Nanobody substitutions against ribosomal protein bS20

The target is small ribosomal subunit protein bS20 from Anaplasma marginale.

Target sequence: MPNHSSAKKMVRVIKERTFSNRVRKSRVRNSVKKFLAVLESKGHLEDAVTAFRAAESNIHKCVNKGVMHRNTAARKVKSLAAKLKAFDLSLQGTST

Starting nanobody, numbered sequentially along the chain: EVQLVESGGGLVQAGGSLRLSCVASGITSNIELLAWYRQPPGNERDWVATIFSNVPFYADSVKGRFTVSRDNAKNTLYLQMNSLEPEDTATYYCWDPFNGIWGQGTLVTVSS

All structures and effects here are computed predictions, and none has been confirmed by experiment.

Step 1. Binder Leu33 and Pro97 rest on target Phe52, and binder Phe98 on target Ala81 and Ala82. What do Leu33Asp, Pro97Glu and Phe98Leu do?

Prediction: Computed binding goes down sharply from the start, and no reliable complex emerges. Burying two carboxylates against an aromatic ring is probably costly.

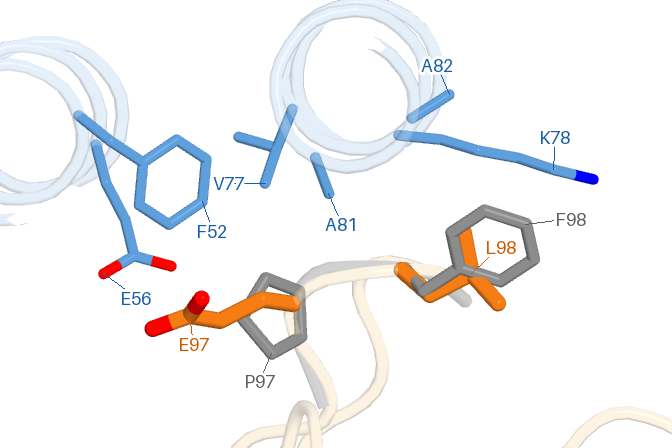
Pro97Glu and Phe98Leu overlaid on the earlier pose near target Phe52 and Ala81, with old side chains gray, new ones orange and target residues blue. Each close-up shows one of several predicted models, with close polar atoms joined by dashes; the text counts only contacts that most of the models share.

Step 2. Binder Ser29 has no steady contact, while binder Phe52 lies against target Leu45, Leu84, Lys85 and Asp88. What follows from Ser29His and Phe52Leu, with Pro97Glu beside target Phe52?

Prediction: The variant is predicted to bind far worse, and its placement is uncertain. A buried charge, the lost ring or both could be responsible.

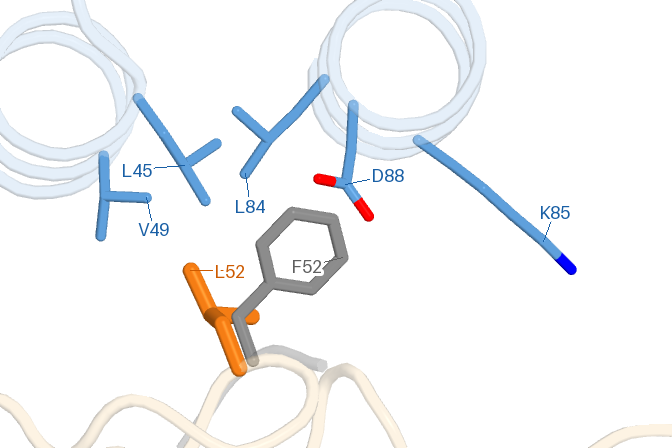
Phe52Leu overlaid on the earlier pose near target Leu45 and Leu84.

Step 3. Binder Glu32 forms a salt bridge with target Lys85, and binder Phe57 touches target Glu46 and Val49. How do Ser29Arg, Glu32Asp and Phe57Leu fare?

Prediction: Computed binding goes up, and all three enter the best design so far. Arg29 makes no steady contact, and Asp32 keeps the bridge despite nearby target Asp88. Leu57 meets target Val49, Thr50 and Arg53, perhaps fitting the helix better, though contacts also shift elsewhere.

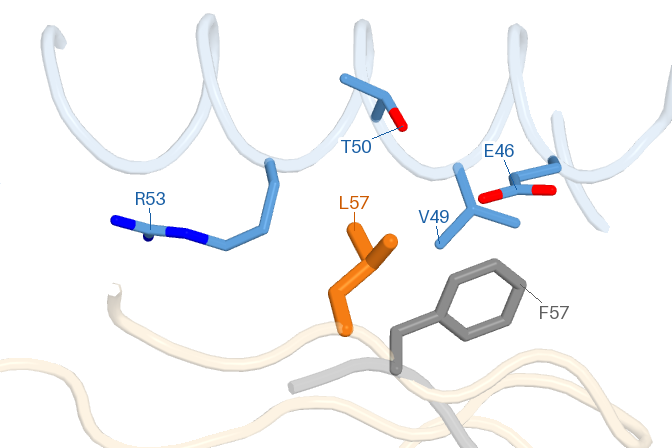
Phe57Leu beside target Glu46, Val49, Thr50 and Arg53.

Step 4. Binder Asn30 has a backbone hydrogen bond with target Lys85, binder Phe52 covers the target's Leu45/Leu84 patch, and binder Phe98 spans target Lys78, Ala81 and Ala82. What about Asn30Tyr, Phe52Val and Phe98Tyr?

Prediction: The predicted effect is strongly negative, with no dependable pose. Valine may be too short to cover the patch, although neither tyrosine is tested alone.

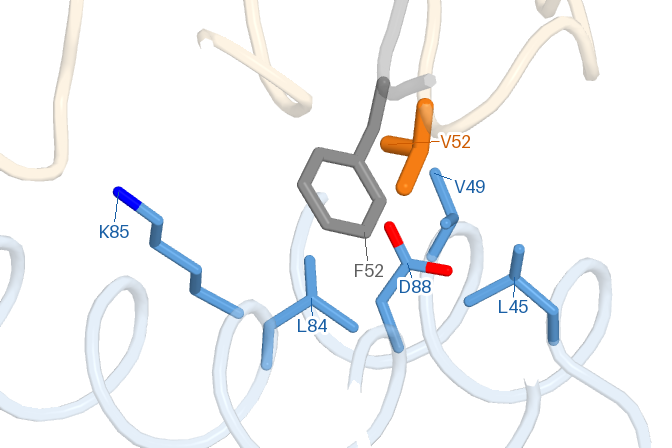
Phe52Val among target Leu45, Val49 and Leu84.

Step 5. Binder Phe52, Pro97 and Phe98 touch the target's Leu45/Leu84 patch, Phe52 and Ala81/Ala82 pair, respectively. What happens with Phe52Trp, Pro97Tyr and Phe98Lys?

Prediction: Predicted affinity is much lower, and the binder has no settled position. Larger rings may crowd the interface, while lysine brings charge near target Lys78.

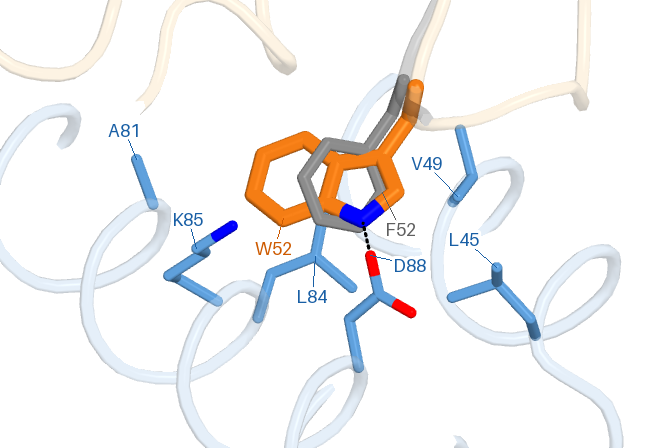
Phe52Trp near target Leu45, Leu84 and Lys85.

Step 6. Binder Leu33 touches target Phe52 and Ala81, and binder Leu57 touches target Val49, Thr50 and Arg53. How do Leu33Pro and Leu57Ala perform with Phe52Tyr at the leucine patch?

Prediction: The variant badly underperforms in silico, leaving its contacts unresolved. Proline may distort the backbone, and alanine gives up nonpolar surface.

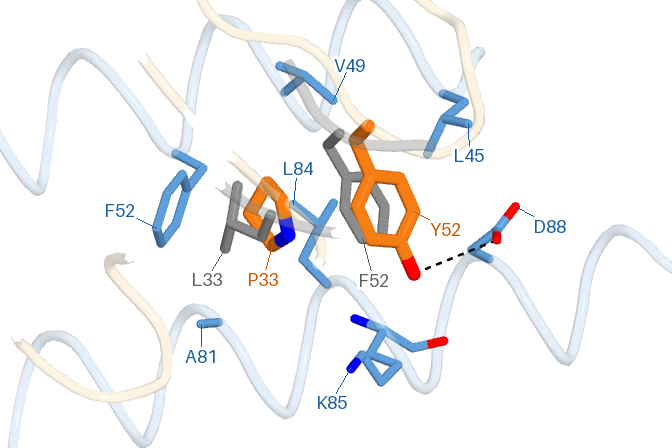
Phe52Tyr and Leu33Pro near target Leu45, Phe52 and Leu84.

Step 7. Binder Asp32 pairs with target Lys85, while binder Phe52 and Phe98 cover the leucine patch and alanine pair. What comes of Asp32Val, Phe52Tyr and Phe98Leu?

Prediction: Computed binding is about unchanged, and the substitutions are not kept. Val32 loses the salt bridge, Leu98 stays on the alanines, and Tyr52 keeps the patch while hydrogen bonding to target Asp88. Gains and losses may cancel. Tyrosine's fit here suggests that step 6 suffers from its other substitutions.

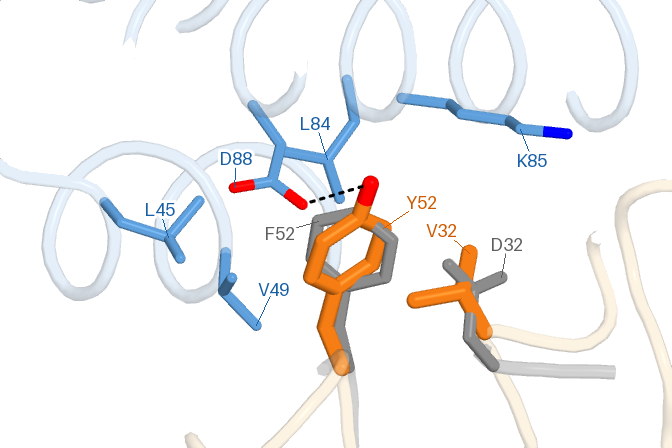
Phe52Tyr and Asp32Val beside target Lys85 and Asp88.

Step 8. Binder Asn30 contacts target Lys85, binder Thr50 grazes target Arg53, and binder Pro97 meets target Phe52. What is the effect of Asn30Trp, Thr50Asp and Pro97Met?

Prediction: The design is predicted to bind much worse, with no trustworthy arrangement to show why. Losing proline's rigidity in CDR3 is one possibility.

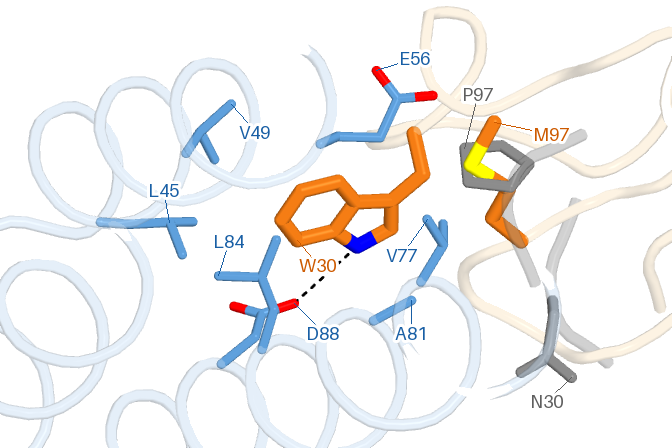
Pro97Met and Asn30Trp with target Glu56, Val77 and Leu84.

Step 9. Binder Ile31 and Thr50 only brush target Lys85 and Arg53, respectively. How do Ile31Val and Thr50Tyr fare with Phe98Leu at the alanine pair?

Prediction: Predicted affinity is far lower. Val31 has no steady contact and Leu98 loses target Lys78, yet Tyr50 gains packing against target Phe52, Arg53 and Glu56, plus a hydrogen bond to Glu56. These contacts do not explain the drop. Since step 7 tolerates Leu98, strain from the bulky tyrosine is plausible.

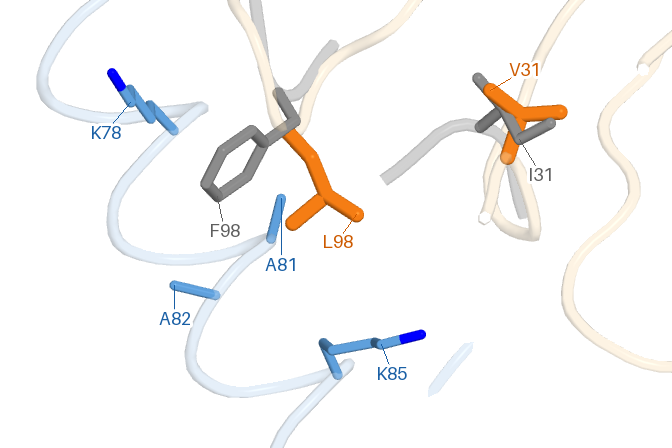
Phe98Leu and Ile31Val near target Ala81, Ala82 and Lys85.

Step 10. Binder Asp32, Phe52 and Pro97 contact the target's Lys85, leucine patch and Phe52, respectively. What do Asp32Glu, Phe52Arg and Pro97Tyr bring?

Prediction: Computed binding goes down steeply, and no convincing complex forms. Glu32 bridges to target Lys85 in the starting design, so suspicion falls on arginine against the nonpolar patch or tyrosine replacing proline.

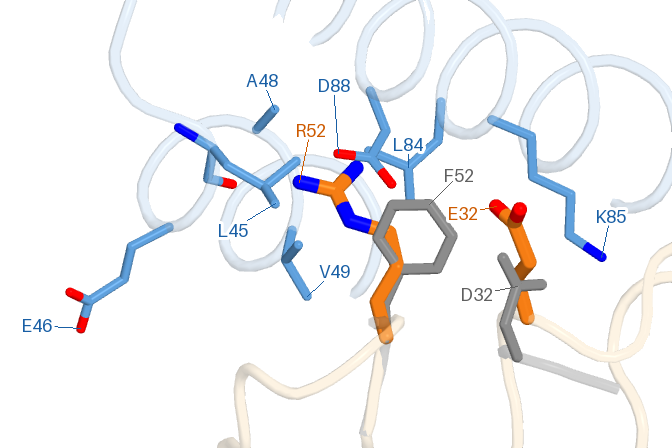
Phe52Arg and Asp32Glu overlaid on the earlier pose near target Leu45 and Lys85.

Step 11. Binder Asp32 bridges to target Lys85, binder Leu33 meets target Phe52 and Ala81, and binder Leu57 spans target Val49, Thr50 and Arg53. What about Asp32His, Leu33Gln and Leu57Tyr?

Prediction: The predicted effect is negative. His32 trades the bridge for packing on target Lys85 and a hydrogen bond to Asp88. Gln33 only skims target Phe52 and Leu84, and Tyr57 shifts to target Glu46 and Val49. Weaker nonpolar packing probably contributes.

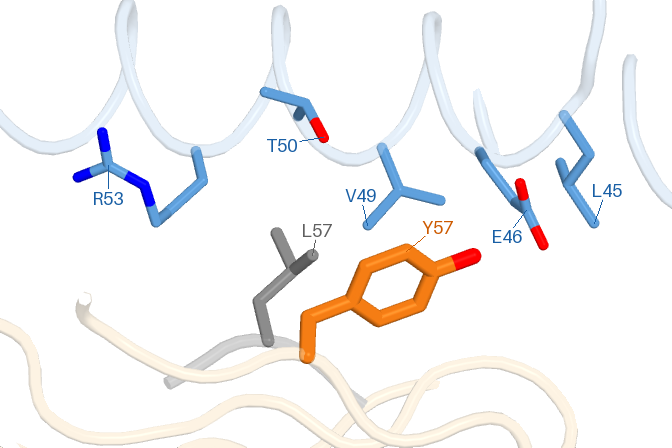
Leu57Tyr beside target Glu46, Val49 and Arg53.

Step 12. Binder Leu34, Asn54 and Pro56 have no steady target contacts. What results from Leu34Met, Asn54Thr and Pro56Ile?

Prediction: The variant outperforms the best design so far in silico and replaces it. Of the three, only Thr54 reaches the target, brushing Leu45. Elsewhere, binder Tyr37 regains a hydrogen bond to target Glu56, and binder Glu44 meets target Asn64. The benefit may be indirect, through loop shape.

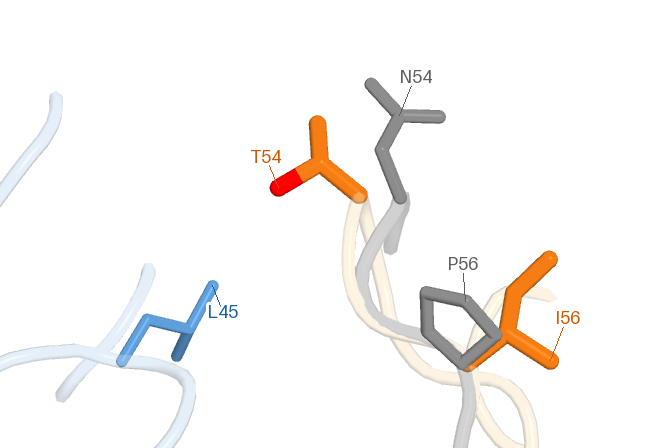
Asn54Thr and Pro56Ile with target Leu45.

Step 13. Binder Phe52 covers the leucine patch, while binder Ser53 and Thr54 lightly touch its edge at target Leu45. How do Phe52Glu, Ser53Trp and Thr54Val perform?

Prediction: Predicted affinity is much lower, and the pose is unreliable. Glutamate would put charge on nonpolar surface near target Asp88, and tryptophan may add crowding.

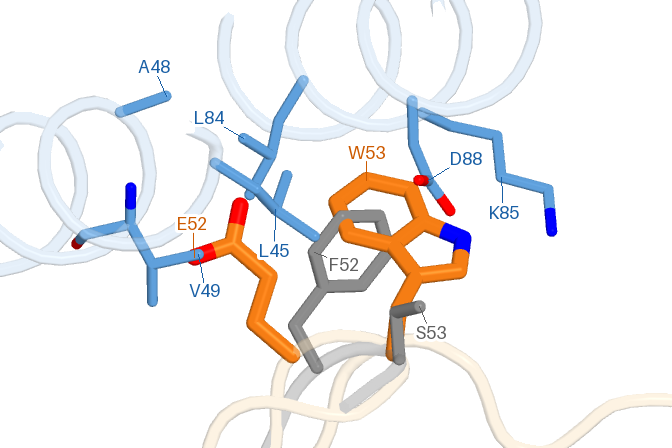
Phe52Glu and Ser53Trp overlaid on the earlier pose near target Leu45 and Asp88.

Step 14. Binder Leu33 touches target Phe52, Ala81 and Leu84, and binder Trp95 hydrogen bonds to target Glu56 and leans on His60. What do Leu33Phe and Trp95Asn do, with Phe98Leu at the alanine pair?

Prediction: The design is predicted to bind better, and all three carry forward. Phe33 and Leu98 keep their predecessors' partners, Asn95 only grazes target Glu56, and binder Pro97 eases off target Phe52. Phe33 may fill its nonpolar site more fully, but its share is not isolated.

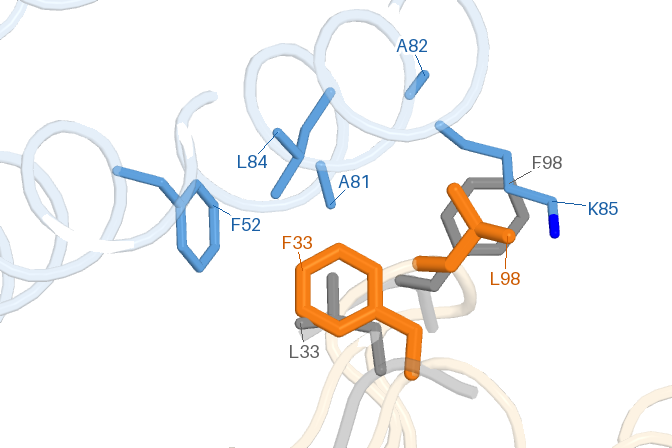
Phe98Leu and Leu33Phe against target Phe52, Ala81, Ala82 and Leu84.

Step 15. Binder Phe33 occupies that site, binder Val55 touches target Leu45, Glu46 and Val49, and binder Pro97 skims target Phe52, Glu56 and their neighbors. What follows from Phe33Trp, Val55Asp and Pro97Phe?

Prediction: The predicted effect is large and negative, with no clear docking position. Asp55 may repel target Glu46, and the bigger rings may not fit together.

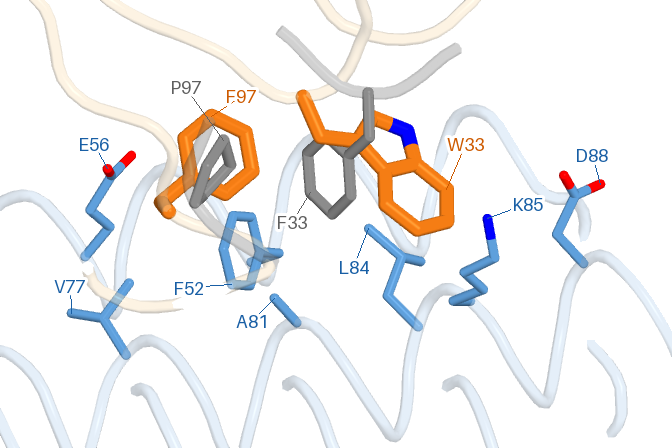
Phe33Trp and Pro97Phe near target Phe52, Val77 and Ala81.

Step 16. Binder Phe33 and, loosely, Pro97 adjoin target Phe52, while binder Leu57 covers target Val49, Thr50 and Arg53. How do Phe33Trp, Leu57Ile and Pro97Thr fare?

Prediction: Computed binding goes down markedly. Trp33 keeps the same partners and Thr97 rests against target Phe52, but Ile57 loses target Thr50. Binder Tyr37 and Thr50 also lose packing on target His60 and Arg53, respectively. These modest changes hint at poorer seating without fully explaining the drop.

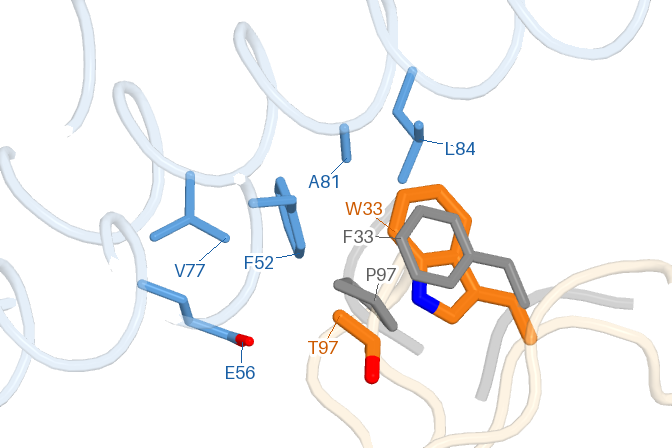
Phe33Trp and Pro97Thr beside target Phe52, Ala81 and Leu84.

Step 17. Binder Val55 sits on target Leu45, Glu46 and Val49, binder Pro97 lies near target Phe52 and Glu56, and binder Asn99 brushes target Lys78. What happens with Val55His, Pro97Asp and Asn99Tyr?

Prediction: The variant greatly underperforms in silico and cannot be placed reliably. Repulsion between Asp97 and target Glu56 is one possible cause.

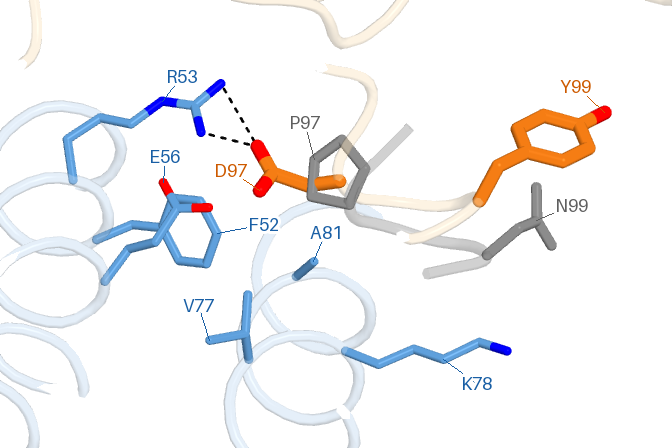
Pro97Asp and Asn99Tyr near target Phe52, Glu56 and Lys78.

The best design overall comes from step 14, includes the substitutions of steps 3 and 12, and is predicted to bind far better than the start.

Final sequence: EVQLVESGGGLVQAGGSLRLSCVASGITRNIDFMAWYRQPPGNERDWVATIFSTVILYADSVKGRFTVSRDNAKNTLYLQMNSLEPEDTATYYCNDPLNGIWGQGTLVTVSS

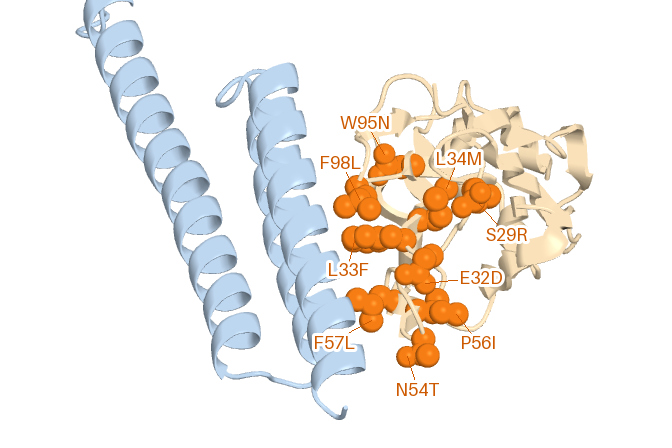
The final complex, with the target pale blue, the binder pale orange and side chains that differ from the start as orange spheres.

The predictions favor nonpolar side chains sized to the target's helices. Binder position 52 suits phenylalanine against target Leu45, Val49 and Leu84, with tyrosine tolerated in one combination. Binder Phe33 covers target Phe52, Ala81 and Leu84, binder Val55 and Leu57 flank target Val49, and binder Leu98 suffices for the alanine pair. Around this core, binder Asp32 pairs with target Lys85, binder Tyr37 hydrogen bonds to target Glu56 and His60, and binder Trp47 and Thr50 lie against target Arg53.

The predictions disfavor charged or aliphatic residues at binder position 52, polar residues, proline or tryptophan at 33, aspartate or tyrosine at 50, and aspartate or histidine at 55. Every variant replacing binder Pro97 is predicted to bind far worse. Because substitutions always come in groups, these preferences for single positions remain inferences.